User: My target is a pentapeptide repeat-containing protein, or possibly one domain of it, and my binder is a nanobody.

Target: MSYADLSNANLSNADLWNANLKNINLSYANLSHAELGGAILSHADLNNTNLSNAELSWVSCWQDVRGLTIVTVQVDTRRSNNQISYVKEFDIWTTGCFQGTLEELRTSIEKTHKHNEKIRNRYYRVIDFILNEVAE

Starting nanobody: QVKLEESGGGLVQAGGSLRLSCAASGRNFSNRPFGWFRQTPGKERELVAAIDYGPDSTHYADSVKGRFTISRDNAKSTVYLQMNSLKPEDTAVYYCAATEPSKFDIYWGPGTQVTVSS

Here is the predicted structure of the unmutated complex.
């Protein structure tokens, strides 16, 4: 189903549990009340897609979806890259395998970098930058 | 916050069985949805099985239906994945996962390797 074009499709109430929707064009589609639990949406285009009351449990990698408002900043410029991404439409923060709320992200940073205040402060400055960028 | 730790992975012959366990800590185990994901190199993690808190609350990927069973023991705060009739294509790192009522938070365990030899 890669690269399929379902733009403007009416998929309301569709059963798409665990569906592979990678790279699919869903722009302007109606997915209201759809069951999308566990669906793979990486690189799918969700521009103006209607997701009202859709079930989205277990969907991950929201930072890779297109057509959403996403701010991504690289925090650690060493050889192992770390990026913080914020997906405005769903208020989701990601870094590495982490996906969750801002408060959960702060907790993760404190635990992961317990003994490195310099790195923790770098993460916090990046978070502040992202928050300022999306305040518009 | 929840902590997850998987066990029970290993090497098994095709047609064999394994039971994965996931010890979970944190509040509200009985009301928390859990899932098992798997990942092969170069591919995204795929949801294999999920269990919510109510009766008849399980979901399975088509590739494992009839062979895998997810279950929970609320008294032991443990989630299980019983894997029967294993095939070489089931070889992967298996991750226990949990979510929050908000449905966007995903907590991951460190993963356990399952290798199915022909």
């Amino acid at each position: 189903m890669s690269y399929a074009d379902l733009s403007n499709a009416n998929l309301s109430n569709a059963d798409l549990w665990n569906a592979n929707l990678k790279n699919i064009n869903l722009s302007y589609a109606n997915l209201s009340h759809a069951e999308l639990g566990g669906a793979i949406l990486s690189h799918a285009d969700l521009n103006n897609t209607n997701l009202s009351n859709a079930e989205l449990s277990w969907v991950s990698c929201w930072q890779d979806v297109r057509g959403l408002t996403i701010v991504t900043v690289q925090v650690d410029t060493r050889r192992s890259n770390n990026q913080i991404s914020y997906v405005k439409e769903f208020d989701i923060w990601t870094t590495g395998c982490f996906q969750g709320t801002l408060e959960e992200l702060r907790t993760s940073i404190e635990k992961t970098h317990k003994h490195n205040e310099k790195i923790r402060n770098r993460y916090y400055r990046v978070i502040d930058f992202i928050l300022n960028e999306v305040a518009e | 916050q929840v902590k997850l730790e998987e066990s029970g992975g290993g090497l098994v012959q095709a047609g064999g069985s394994l039971r994965l366990s996931c010890a979970a800590s944190g509040r509200n185990f009985s009301n928390r949805p859990f899932g098992w994901f798997r990942q092969t190199p170069g591919k995204e993690r795929e949801l294999v099985a999920a269990i919510d808190y109510g009766p008849d609350s399980t979901h399975y990927a088509d590739s494992v239906k009839g062979r895998f069973t997810i279950s929970r023991d609320n008294a032991k705060s443990t989630v299980y994945l019983q894997m029967n009739s294993l095939k070489p294509e089931d070889t992967a790192v298996y991750y226990c996962a949990a979510t929050e009522p908000s449905k966007f938070d995903i907590y991951w365990g460190p993963g356990t390797q399952v290798t199915v030899s022909s």

Where do they meet?

Expert: The modelled site spans the target's loop residues Trp17 and Trp58, a hydrophobic cluster of Trp62, Phe90 and Ile92, a strand carrying Gln99 and Gly100, and Glu104 in a helix. The nanobody uses its framework and CDR loops. Numbering runs sequentially along each chain, not by an antibody scheme. Every structure and outcome here is computed, and none is confirmed by experiment.

User: Take the starting design as the baseline. Its Pro33 grazes the target's Trp58, Thr99 rests against that ring, and Asp105 lies by the target's Gly100 and Glu104. What's the predicted effect of P33D/T99Q/D105R?

Expert: Positive, so this mutant becomes the baseline. Asp33 meets Trp58, Gln99 hydrogen-bonds to the target's Ser57 and Trp58 backbone, and Arg105 lies against Phe98 and Glu104. Added hydrogen bonds and relief of charge repulsion may both help.

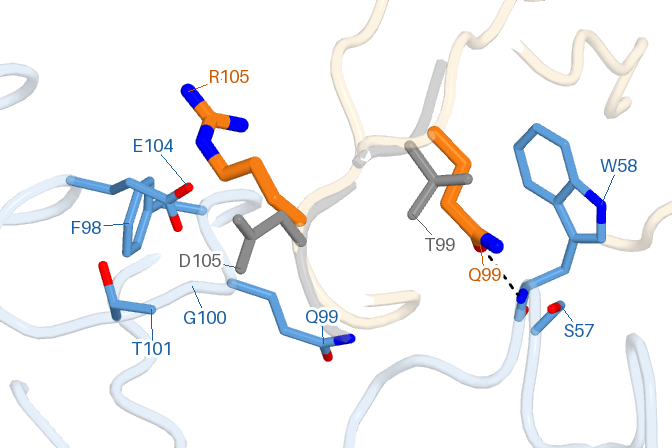
D105R and T99Q near the target's Ser57, Trp58, Phe98 and Glu104, with old side chains gray, new ones orange and target residues blue. The close-ups each come from a single predicted structure, whose polar contacts are dashed; the description keeps to bonds found in a majority of the models.

User: In CDR3, Ala97 brushes the target's Trp58, Glu100 has no lasting contact, and Lys103 skims Leu56 and Ser57. What is the expected effect of A97P/E100M/K103R?

Expert: It is expected to diminish binding greatly. The mutant cannot be placed reliably on the target, so contacts offer no explanation, though proline might distort the loop's base.

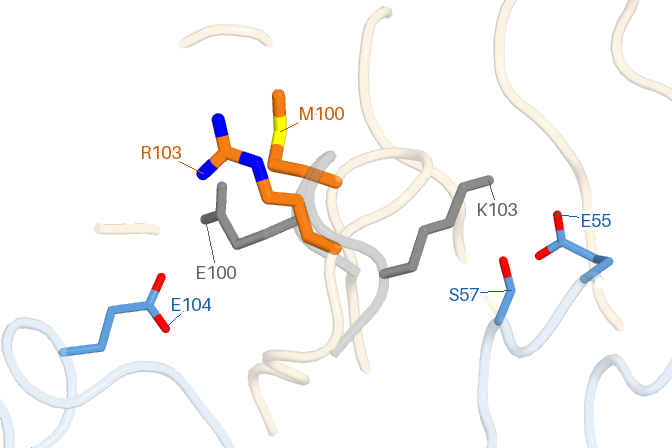
K103R and E100M, overlaid on the earlier pose, near the target's Glu55, Ser57 and Glu104.

User: Neither Pro55 in CDR2 nor Ser102 in CDR3 consistently touches the target. How does P55G/S102G alter recognition?

Expert: Predicted recognition improves, giving a new baseline. Neither glycine engages the target. Arg105 gains the target's Gly100, while Asp33 eases off Trp58 and Gln99 off Ser57. These shifts don't explain the gain; backbone freedom might.

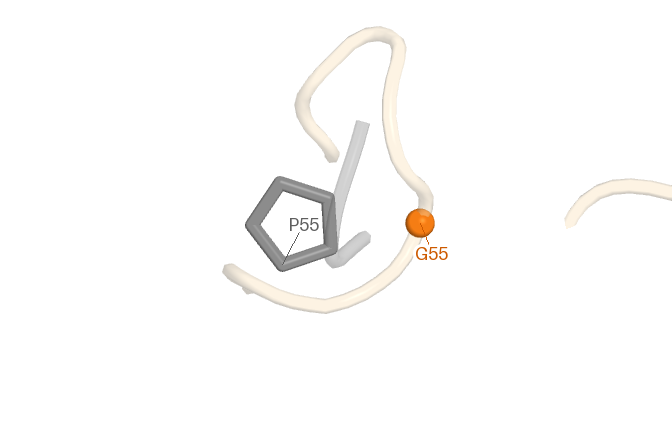
P55G, with the old binder overlaid on the new pose and no target residue near enough to draw.

User: Ala50 touches the target's Trp17 and Trp58, Arg105 lies along Phe98, Gly100 and Glu104, and Ile106 meets Trp58 while pairing backbones with the target's Gln99. Tell me whether A50V/R105K/I106V affects binding.

Expert: It seems to: predicted binding weakens sharply, and no trustworthy pose emerges. The replacements look conservative, but all alter interface residues, and none can be singled out.

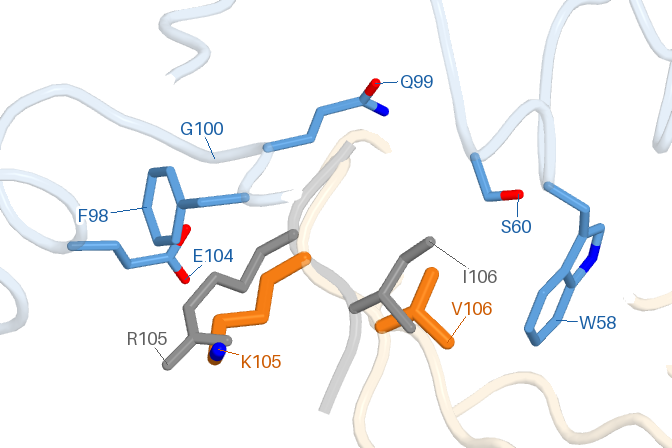
R105K and I106V beside the target's Trp58, Phe98, Gln99, Gly100 and Glu104.

User: The binder's Gln99, like Ile106, leans on the target's Trp58, and it also hydrogen-bonds to that residue's backbone. Suppose Q99R/I106V were introduced. What would happen?

Expert: Predicted binding would probably weaken a great deal. Arg99 bonds to the target's Ser57 instead of the Trp58 backbone, while Val106 keeps isoleucine's contacts. The lost bond or valine's smaller surface could be responsible.

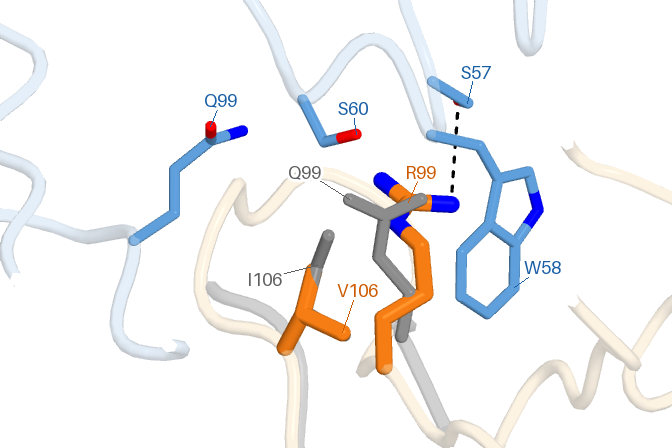
Q99R and I106V near the target's Ser57, Trp58, Ser60 and Gln99.

User: In CDR2, Ala50 touches the target's Trp17 and Trp58, and His59 rests on Trp17 and hydrogen-bonds to it. What's the predicted effect of A50F/H59N?

Expert: Strongly negative. Phe50 reaches both tryptophans, but Asn59 touches Trp17 without the bond. The binder's Gln99 gains a bond to Trp58, while its Phe104 loses the target's Trp62. The bulky new ring may shift the fit.

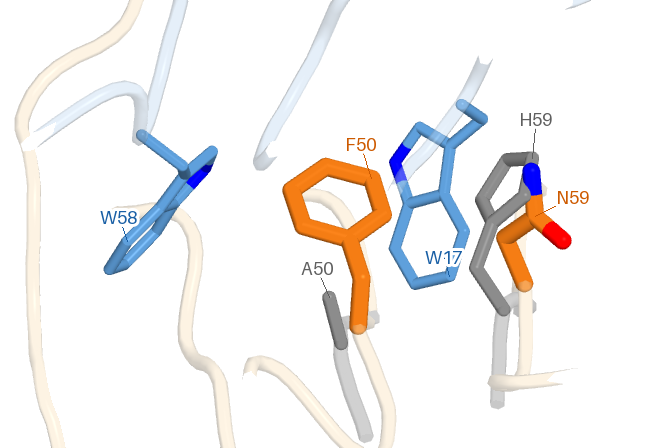
A50F and H59N beside the target's Trp17 and Trp58.

User: Pro101 makes no regular contact, and Arg105 still lies along the target's Phe98, Gly100 and Glu104. What should I expect from P101S/R105T?

Expert: It is expected to enhance binding and becomes the baseline. Ser101 stays clear of the target. Thr105 gives up Phe98 but hydrogen-bonds to Glu104, as Tyr107 now does too, and framework Glu44 forms a salt bridge with the target's Lys22. A short hydroxyl side chain may leave room for the tyrosine, though Ser101 could also contribute.

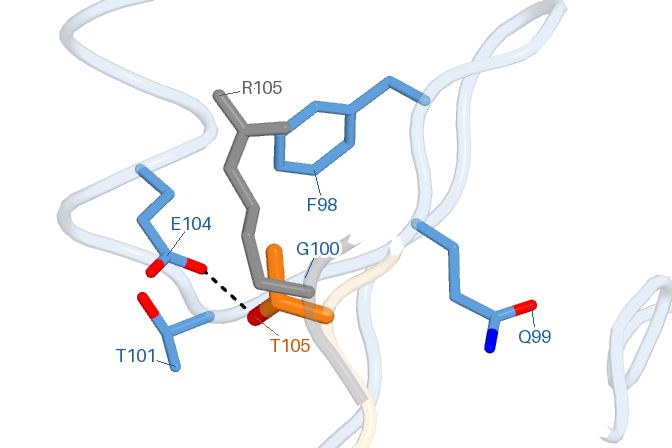
R105T beside the target's Phe98, Gly100 and Glu104.

User: Asn31 in CDR1 has no persistent contact, Ala97 brushes the target's Trp58, and Thr105 bonds to Glu104. How does N31R/A97T/T105R alter recognition?

Expert: Predicted recognition worsens greatly. Arg31 finds no partner, and Thr97 remains marginal. Arg105 lies along the target's Phe98, Gln99 and Gly100, and the hydrogen bonds to Glu104 from positions 105 and 107 disappear, a plausible cost.

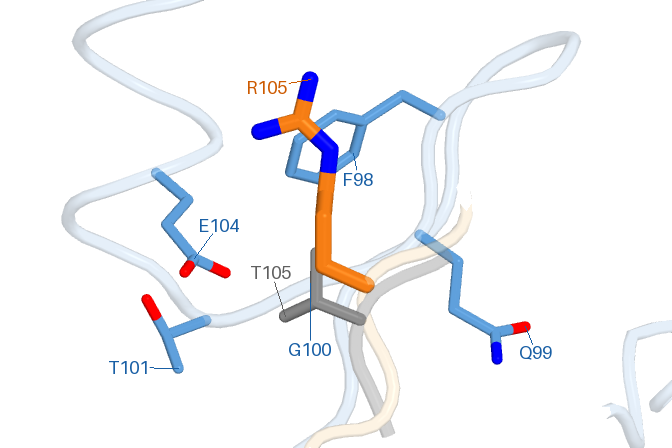
T105R near the target's Phe98, Gln99, Gly100 and Glu104.

User: Asp33 now only grazes the target's Trp58, while Ala50 sits against it. Does D33G/A50I affect binding?

Expert: It seems to: predicted binding weakens. Gly33 stays peripheral and Ile50 adds the target's Trp17, but framework Leu47 loses its backbone hydrogen bond to Asn18. Extra bulk may push the surfaces apart.

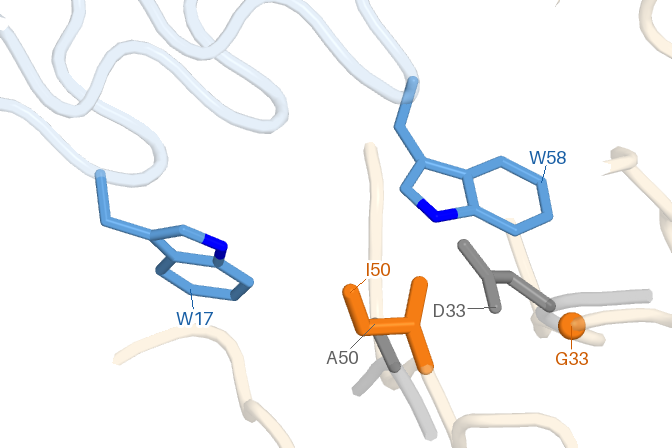
A50I and D33G near the target's Trp17 and Trp58.

User: Suppose A97T/T105R were introduced without N31R, again replacing the alanine near the target's Trp58 and the threonine bonded to Glu104?

Expert: Predicted binding would probably fall steeply, so the drop doesn't require Arg31. Arg105 forms a salt bridge with Glu104 this time, yet Tyr107 again loses its bond there. Charge pairing apparently doesn't compensate, although Thr97, still hardly in contact, may share the blame.

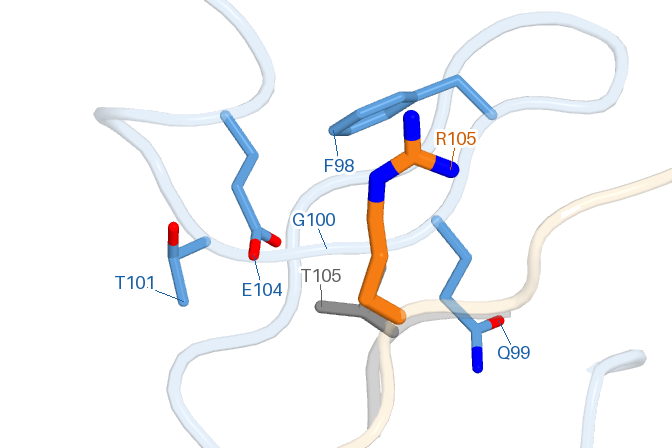
T105R beside the target's Phe98, Gly100 and Glu104.

User: Asp33 and Phe34 in CDR1 both skim the target's Trp58. What's the predicted effect of D33N/F34I?

Expert: Neutral, and the baseline stays. Both new residues remain at the fringe of Trp58, which probably explains the tolerance.

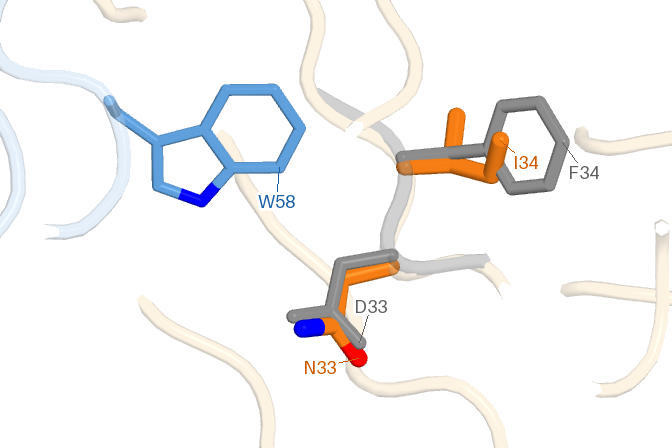
D33N and F34I near the target's Trp58.

User: Phe104 in CDR3 nestles among the target's Leu56, Trp62, Phe90 and Ile92, with a backbone hydrogen bond to the target's Gln99. What is expected of F34I/F104P, which also changes that fringe residue?

Expert: It is expected to diminish binding greatly. Ile34 stays marginal, and Pro104 keeps the backbone bond but touches only Ile92 in the cluster. Since F34I was tolerated alongside D33N, losing the ring at 104 is the likely cause.

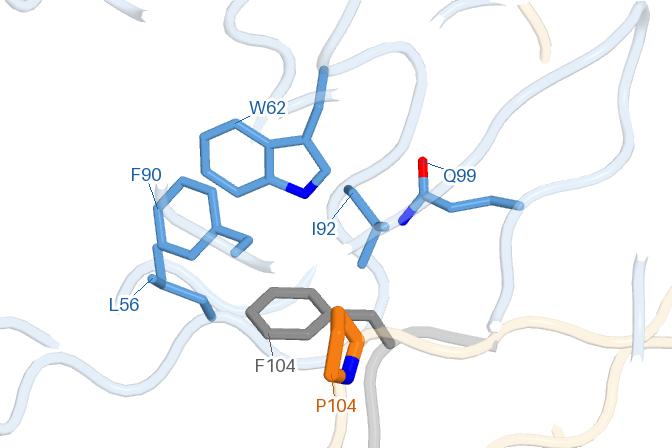
F104P among the target's Leu56, Trp62, Phe90, Ile92 and Gln99.

User: How does F34K/F104V, at those same fringe and cluster positions, alter recognition?

Expert: Predicted recognition worsens sharply. Lys34 hardly reaches Trp58, and the binder's Gln99 regains the target's Ser57. Val104 holds the backbone bond and Ile92 but seems too small to span the cluster.

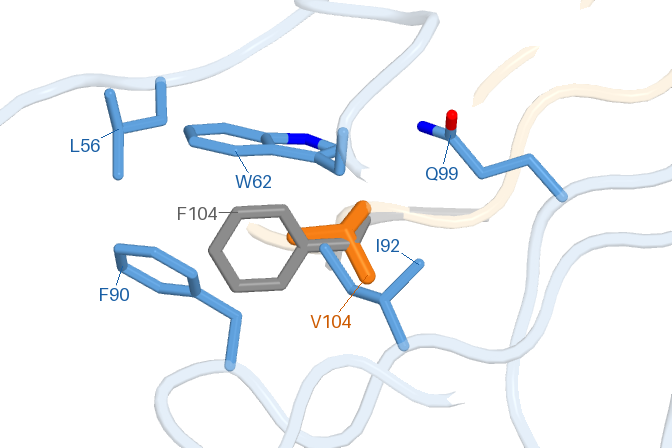
F104V among the target's Leu56, Trp62, Phe90, Ile92 and Gln99.

User: Tell me whether F104I/Y107R affects binding. It replaces the ring in the cluster and the tyrosine bonded to the target's Glu104.

Expert: It appears to: predicted binding weakens. Ile104 also reaches only Ile92 in the cluster, while Arg107 trades Glu104 for the target's Phe98 and Ser108. The framework gains contacts elsewhere but loses bonds to the target's Asn18 and Cys97. Hydrophobicity alone seems insufficient at 104.

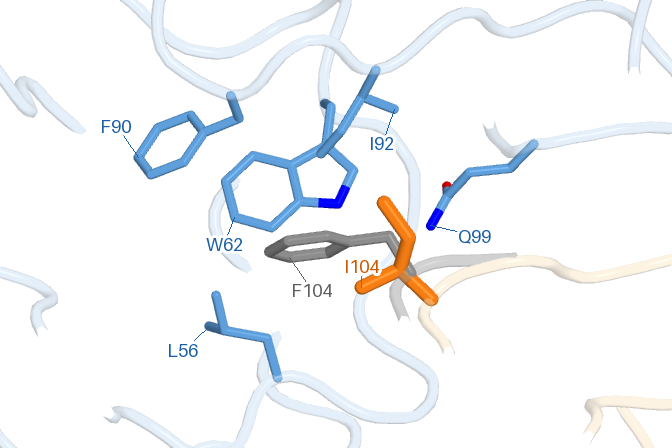
F104I among the target's Leu56, Trp62, Phe90, Ile92 and Gln99.

User: Phe34 skims the target's Trp58, His59 rests on Trp17, and the binder's Gln99 bonds to the Trp58 backbone. What would happen with F34Y/H59Y/Q99Y?

Expert: Predicted binding would probably weaken greatly. Tyr34 and Tyr59 keep similar contacts, while Tyr99 touches the target's Ser57 and Trp58 without the backbone bond. Arg99 lost it too, suggesting that it matters, though neither replacement appears alone.

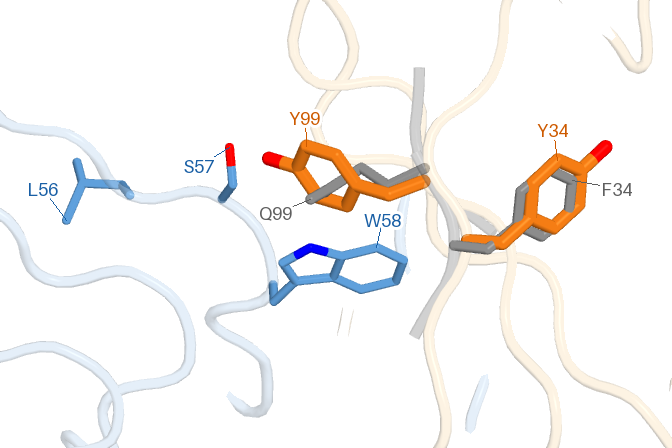
Q99Y and F34Y near the target's Leu56, Ser57 and Trp58.

User: With His59 on the target's Trp17 and Tyr107 bonded to Glu104, what's the predicted effect of H59I/Y107K?

Expert: Strongly negative. The mutant has no dependable pose, so the reason is uncertain, though it removes aromatic contacts from two separate parts of the site.

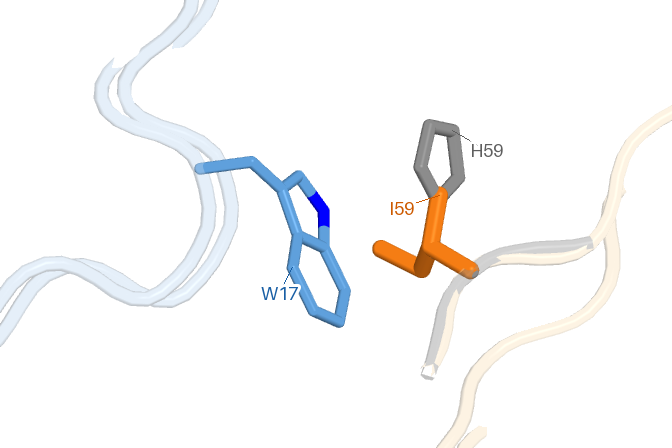
H59I, overlaid on the earlier pose, beside the target's Trp17.

User: Which design comes out best overall?

Expert: The baseline carrying P33D/P55G/T99Q/P101S/S102G/D105T. It has a confidently modelled interface and is predicted to bind far better than the start.

Final nanobody: QVKLEESGGGLVQAGGSLRLSCAASGRNFSNRDFGWFRQTPGKERELVAAIDYGGDSTHYADSVKGRFTISRDNAKSTVYLQMNSLKPEDTAVYYCAAQESGKFTIYWGPGTQVTVSS

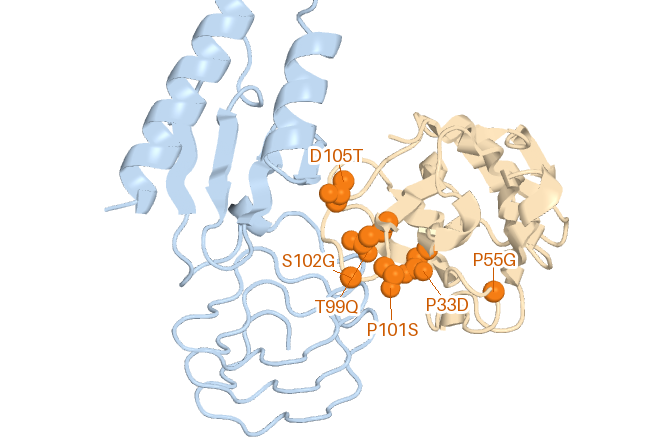
The final complex, with the target pale blue, the binder pale orange and side chains differing from the start as orange spheres.

User: So what does this target want from a binder?

Expert: The predictions favor surrounding the target's Trp58 with the binder's Phe37, Leu47, a small Ala50, Ile106 and a Gln99 that bonds to its backbone, while His59 covers Trp17. They favor phenylalanine at 104 to span the hydrophobic cluster, and hydroxyls from Thr105 and Tyr107 for the target's Glu104. The binder's Phe104 and Ile106 also make backbone bonds with the target's Gln99, while framework Glu44, Leu47 and Trp108 hold the target's Lys22, Asn18 and Cys97. Glycine or serine appears to suit the non-contacting positions 55, 101 and 102.

They disfavor smaller aliphatic residues at 104, extra bulk at 50, arginine or tyrosine at 99, basic residues at 107 and a return to arginine at 105. Mutants altering Ala97, His59 or Ile106 also fare poorly. Because replacements always come in groups, each preference for a single position remains an inference.